A phenylalanine in a loop, followed closely by an isoleucine and a valine, marked the site on this target, an LRAT domain-containing protein from Acetobacteraceae. The binder was a 74-residue minibinder. Every structure and binding effect described here was predicted by computation, and none was measured in a lab.

Target sequence: MAGQVGQSLKIALGEDKVAYVVRYKPSHTKAPPDEGHSDCLLQTGAPVGYFGTGAVGDGVVFTYSRFLSNRPQYVNYDDAKSKSCVSTILVSSCGKTAAKAFRDAWIAMRAKTDGFTIVGNNCSTHASRACRAAGLIRADGIDGLDTPDNLYKQIVKDSVFPWESLSGYLVIVPDATRSSTSDEMMKDFGAYMELTTSPVSGGAGKAGGSSSY

Starting binder: FFLDKDLNDEEKKELTKKFAKRDKKHVKKLAKNLSDEEIEELSEKLVDIYRQFADDLGMDDKEIEELVKLLLKN

Structure prediction before any mutation:
């Protein structure tokens, strides 16, 4: 995907694509800023992520409405911009079977209530399990040590699927006009980004093929 | 941020103590049978993990490094 800094792009998602997202904290003294969270977009554009809740640190999987109410800087343009919340999105062209496995993993993790732990059961370990289920990373790693940055690097290193990486202010909006389901993991969303860096692409395999003459 | 709400300073202290206790058992399992070099690699990864939560926990880099040393102490 081509683009210039400051340009707004629609992120191309669909039945054959998923995304891993790294959220950065605002920083006035560091470049790049520290990571603040990692989460995902399903093939429908639906945002999903694991968060800690309350003083006891229980965990919960967020979907769109909870992102919007509790961490609007992760889905809403004005909030992202005002809080300087840059996101990096890694879009994988993994195919329909892998994209379904990715969503099935998030559905399974949502159904199980586990307490949030910084080592072993956090936002990155949940995203990692979904990535592993879809084949974006290998199964042979030290589970529980995932961070947003090291998982990003692992996907880039391990993935046999074409990928594209974009950074900027990520915006997620409902795309469905109406639905009889209340389950936001099954709804369609549009994903857009105002770029802060130039897009990068890569990936092993022939799907990303040479454009040579 | 990883939490669903902001915490005051006392809540941050209590949550940090809770996570330190929960995490120590897991860290000891990860550190079992590791060489000195592998322990250093684990230490760097643990610092990176805790840095992601530093603002929510009210910790600076020095406090994070001290916590990681405590978690790896036998």
């Amino acid at each position: 995907m081509a683009g210039q800094v400051g340009q707004s792009l629609k992120i191309a998602l669909g039945e054959d694509k998923v995304a891993y997202v790294v959220r950065y904290k605002p920083s006035h003294t560091k470049a790049p800023p520290d990571e603040g969270h990692s989460d995902c977009l399903l093939q429908t554009g639906a945002p999903v992520g694991y968060f800690g809740t309350g003083a006891v640190g229980d965990g919960v999987v967020f979907t769109y409405s909870r992102f919007l109410s509790n961490r609007p800087q992760y889905v809403n343009y004005d909030d992202a911009k005002s809080k300087s919340c840059v996101s990096t999105i890694l879009v994988s062209s993994c195919g329909k079977t892998a994209a379904k496995a990715f969503r099935d993993a998030w559905i399974a993790m949502r159904a199980k209530t586990d307490g949030f732990t910084i080592v072993g059961n956090n936002c990155s370990t949940h995203a990692s399990r979904a990535c592993r289920a879809a084949g974006l990373i290998r199964a042979d790693g030290i589970d529980g040590l995932d961070t947003p940055d090291n998982l990003y690097k692992q996907i880039v290193k391990d993935s046999v699927f074409p990928w594209e990486s974009l950074s900027g202010y990520l915006v997620i909006v409902p795309d469905a006009t109406r639905s009889s389901t209340s389950d936001e993991m099954m709804k369609d969303f549009g994903a857009y980004m105002e770029l802060t860096t130039s897009p990068v692409s890569g990936g092993a395999g022939k799907a990303g093929g040479s454009s040579s003459y | 941020f990883f939490l669903d709400k902001d915490l005051n300073d006392e809540e941050k202290k209590e949550l940090t103590k809770k996570f330190a206790k929960r995490d120590k058992k897991h860290v000891k399992k990860l550190a079992k049978n590791l060489s000195d070099e592998e322990i250093e690699e684990l230490s760097e990864k643990l610092v990176d993990i805790y840095r992601q939560f530093a603002d929510d926990l009210g910790m600076d880099d020095k406090e994070i490094e001290e916590l990681v040393k405590l978690l790896l102490k036998n």

In the starting model, the binder's two helices surrounded target F116, I118 and V119. Its N-terminal loop ran along target G52 to G54 and reached target R66, N70 and R71. Each candidate was built on the running best and compared with it.

F53Y, in helix 2, was predicted to be neutral and was not kept. Both rings lay against target F116 and I118, although the tyrosine lost the contact with target N122. The added hydroxyl found no hydrogen-bond partner on the target.

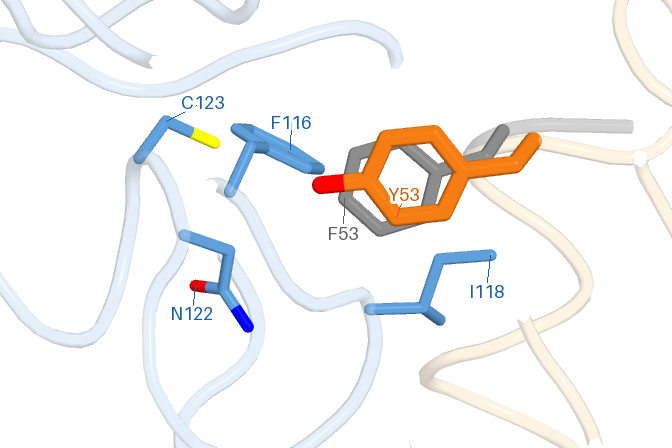
F53Y near target F116, I118 and N122, with the old side chain gray, the new one orange and target residues blue. The close-ups each come from a single predicted structure, whose polar contacts are dashed; only those that persist from model to model count as bonds in the text.

F2L+D6E+D23N ranked far worse and gave no reliable pose. In the binder's loop, F2 had touched target F116, while D6 only grazed target R71. D23, in helix 1, had rested on target I118 and V119 and hydrogen-bonded to the latter's backbone. A neutral amide may accept that bond less well than a carboxylate, but no swap was isolated.

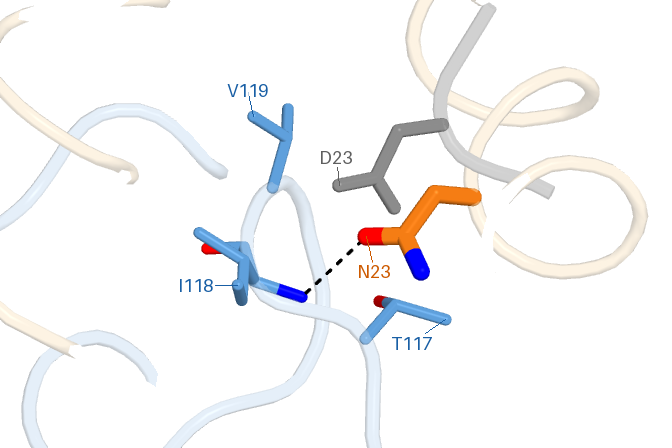
D23N beside target T117, I118 and V119.

D4H+L46I+R51K left computed binding about level, so the start remained the running best. Loop residue D4 had made several hydrogen bonds and a salt bridge to target R66, whereas H4 held no lasting contact. In helix 2, I46 still met target V119, and K51 formed a backbone-mediated hydrogen bond with target K30. The binder also shifted, and new contacts, including its F1 on target F116, may have compensated.

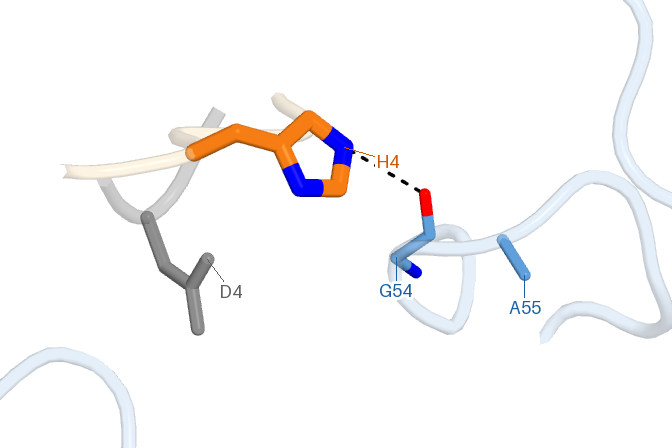
D4H near target G54 and A55, with the old binder overlaid on the new pose.

The predicted effect of Y50E, in helix 2, was strongly negative. The tyrosine had covered target I118 and V119, and with glutamate the binder could not be placed confidently. A charge probably made a poor substitute for a ring against those greasy side chains.

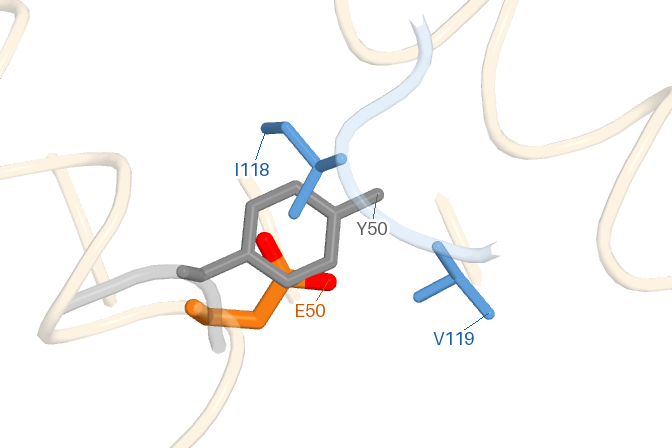
Y50E beside target I118 and V119.

With L3G+H26Q+L42H, computed binding fell sharply and no dependable pose emerged. The binder's L3 had lain on target G52, its helix 1 H26 on target V119 and G120, and its helix 2 L42 on target L145. Losing two leucines plausibly cost hydrophobic packing, and glycine may have loosened the loop.

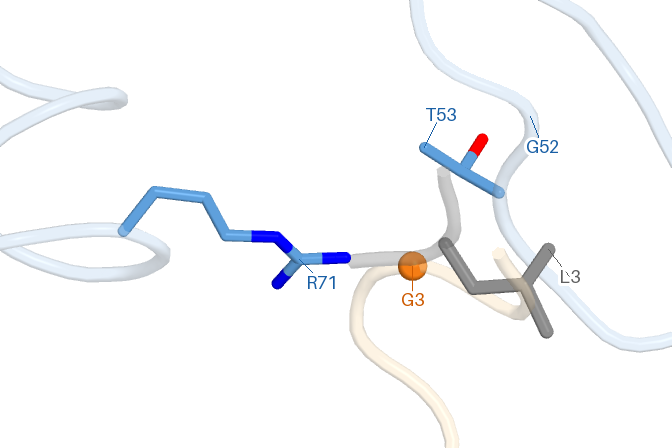
L3G near target G52, T53 and R71.

Y50K was predicted to be deleterious. It removed the ring from target I118 and V119 and left the pose uncertain. Since both charges fared badly here, the likely need was nonpolar surface.

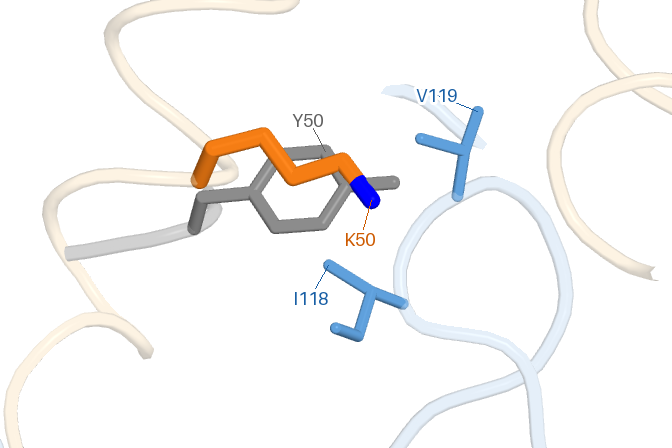
Y50K beside target I118 and V119.

F2W ranked about the same and was set aside. The tryptophan lay against target G52 and F116, but the backbone pairing with G52 disappeared, as did the bond from binder D4 to target G54. Extra packing may have offset the lost hydrogen bonds.

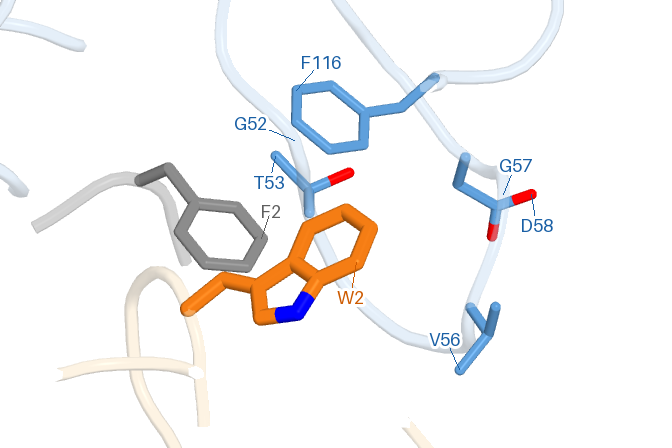
F2W near target G52 and F116, with the old binder overlaid on the new pose.

L3F, in the N-terminal loop, was predicted to stabilize the complex and became the running best. F3 kept the leucine's contacts with target G52 and R71 and also reached target F116. Meanwhile, binder F2 left F116 for target G36, H37 and C123. The new ring apparently supplied aromatic packing while letting its neighbor occupy another patch.

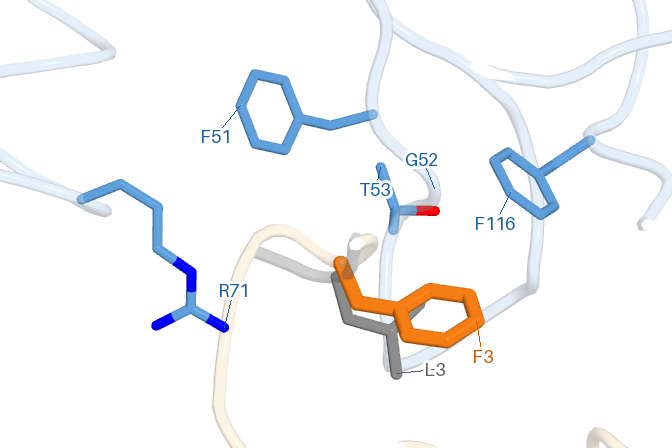
L3F among target G52, R71 and F116.

Computed binding went up with K18L, in helix 1, and the swap was carried forward. The lysine had hydrogen-bonded to the backbone of target V56, while the leucine only brushed target V56 and G57, so the local contacts did not explain the gain. Elsewhere, binder R22 picked up target G115 and binder I49 regained target T147.

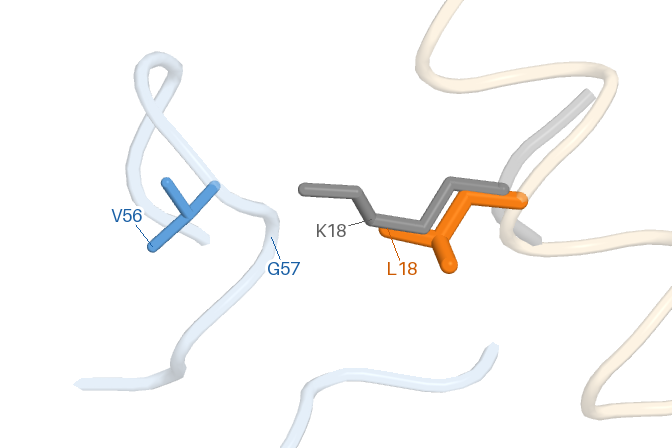
K18L beside target V56 and G57.

D4T was predicted to destabilize the complex severely. The aspartate had formed a salt bridge with target R66, hydrogen-bonded with target G52, G54 and N70, and touched target T53 and F62. Threonine, uncharged and branched, merely skimmed target N70 and R71. Losing that network probably explained the drop. The earlier D4H candidate had tolerated a similar loss, but with other swaps and a shifted pose.

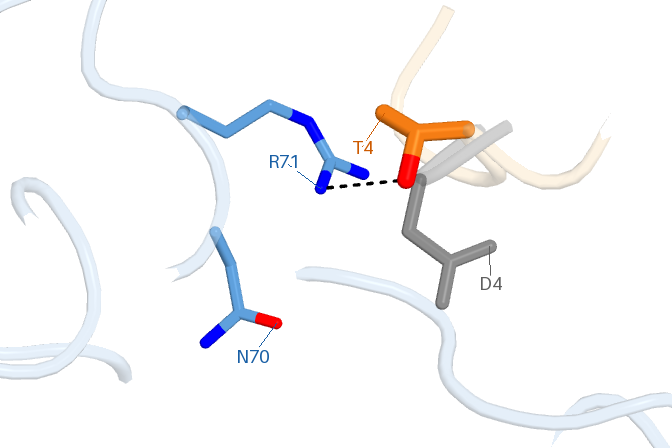
D4T near target N70 and R71, with the old binder overlaid on the new pose.

D6A+L15F+D56M ranked much worse. In helix 1, position 15 traded target G54 for target F116. Two salt bridges vanished, from loop residue D6 to target R71 and from helix 2 residue D56 to target K25, and the replacements made little contact. Lost charge pairing may have outweighed the new packing, though the swaps were not tested separately.

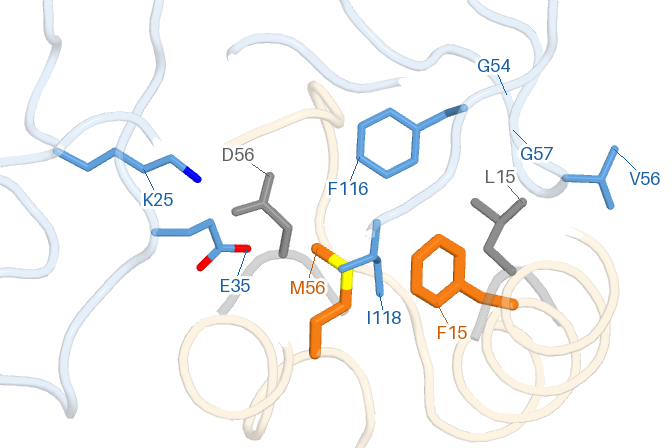
L15F and D56M with target K25, E35, G54 and F116.

H26Y, in helix 1, had a neutral predicted effect and was not adopted. The tyrosine kept target V119, added target G120 and hydrogen-bonded to the backbone of target D143. Binder L7 and R22 lost contact with target G54 and G115, respectively, perhaps canceling the gain.

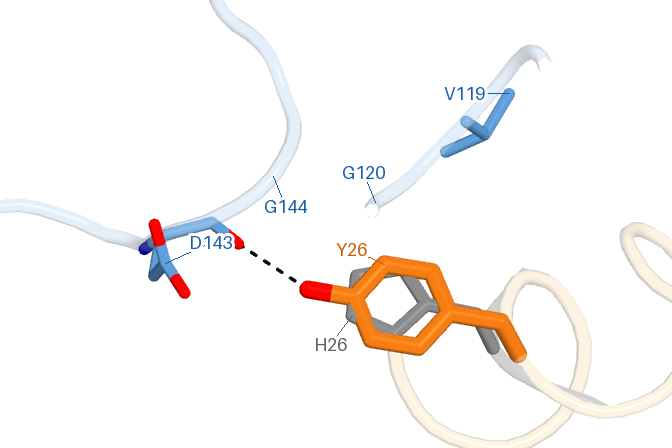
H26Y near target V119, G120, D143 and G144.

F2Y+H26Y+Q52L was predicted to be beneficial, and all three swaps joined the running best. Y2 kept the phenylalanine's contacts and added a hydrogen bond to the backbone of target E35, presumably through its hydroxyl. Y26 spread from target V119 onto G120 and G144. In helix 2, L52 kept target T147, left target E35 and gained a backbone-mediated hydrogen bond with target K25, which lost its salt bridge to binder D56. H26Y alone had been neutral, suggesting that the gain needed at least one of the other swaps.

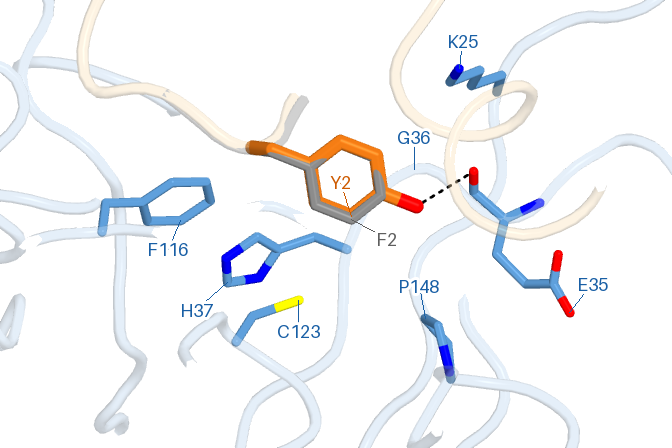
F2Y among target E35, G36, H37 and C123.

For F1L+Y2R+D55E, the predicted effect was heavily negative. The pose moved, and binder position 1 went from target K25 and P26 to target F116. R2 abandoned the tyrosine's contacts and sat beside target R71, a likely repulsion between positive charges. In helix 2, E55 lacked the salt bridge that D55 had made with target K25.

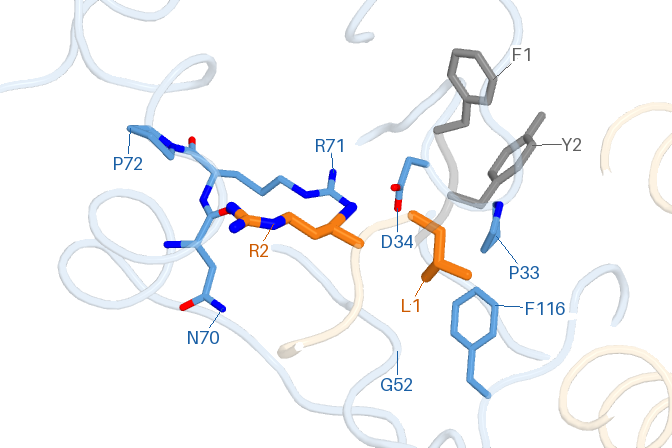
Y2R and F1L near target R71 and F116, with the old binder overlaid on the new pose.

F3V+L30I+L42A sent computed binding steeply down. In an altered pose, V3 lay on target F51 and F62 instead of F116, and binder Y2 lost target E35, G36 and H37. In helix 1, I30 only grazed target L145, where L30 had packed, while position 42 stayed marginal. Removing the ring at position 3 may have rearranged the loop, but its share of the loss was unknown.

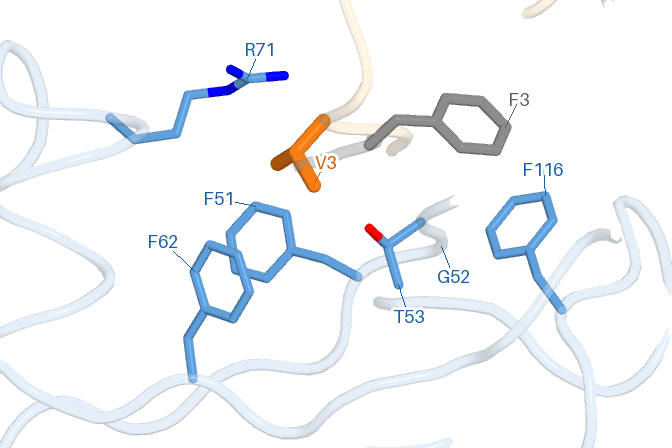
F3V near target F51, G52, F62 and F116.

The overall best carried F2Y+L3F+K18L+H26Y+Q52L. It ranked far better than the start, and its interface was predicted with confidence.

Final binder: FYFDKDLNDEEKKELTKLFAKRDKKYVKKLAKNLSDEEIEELSEKLVDIYRLFADDLGMDDKEIEELVKLLLKN

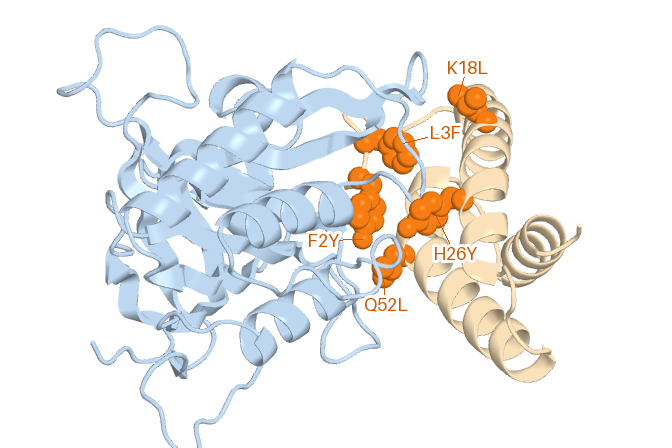
The final complex, with the target pale blue, the binder pale orange and side chains changed from the start shown as orange spheres.

For this target, the predictions favored an N-terminal loop with two aromatics followed by an aspartate. Binder Y2 sat against target E35 to H37 and C123, binder F3 met target F116, and binder D4 paired with target R66 and the nearby backbone. On the helices, they favored nonpolar cover for target F116, I118 and V119, supplied by binder F19, L46, Y50 and F53, with binder R22 and D23 hydrogen-bonding to the backbone of that stretch. Leucine was preferred to lysine at binder position 18 for unclear reasons, while Y2, Y26 and L52 were supported only as a set.

The clearest things to avoid in the binder were a charge at position 50 and threonine at position 4. Combined swaps also argued, less directly, against small residues at position 3, arginine at position 2, and removing the acidic partners of target K25 and R71.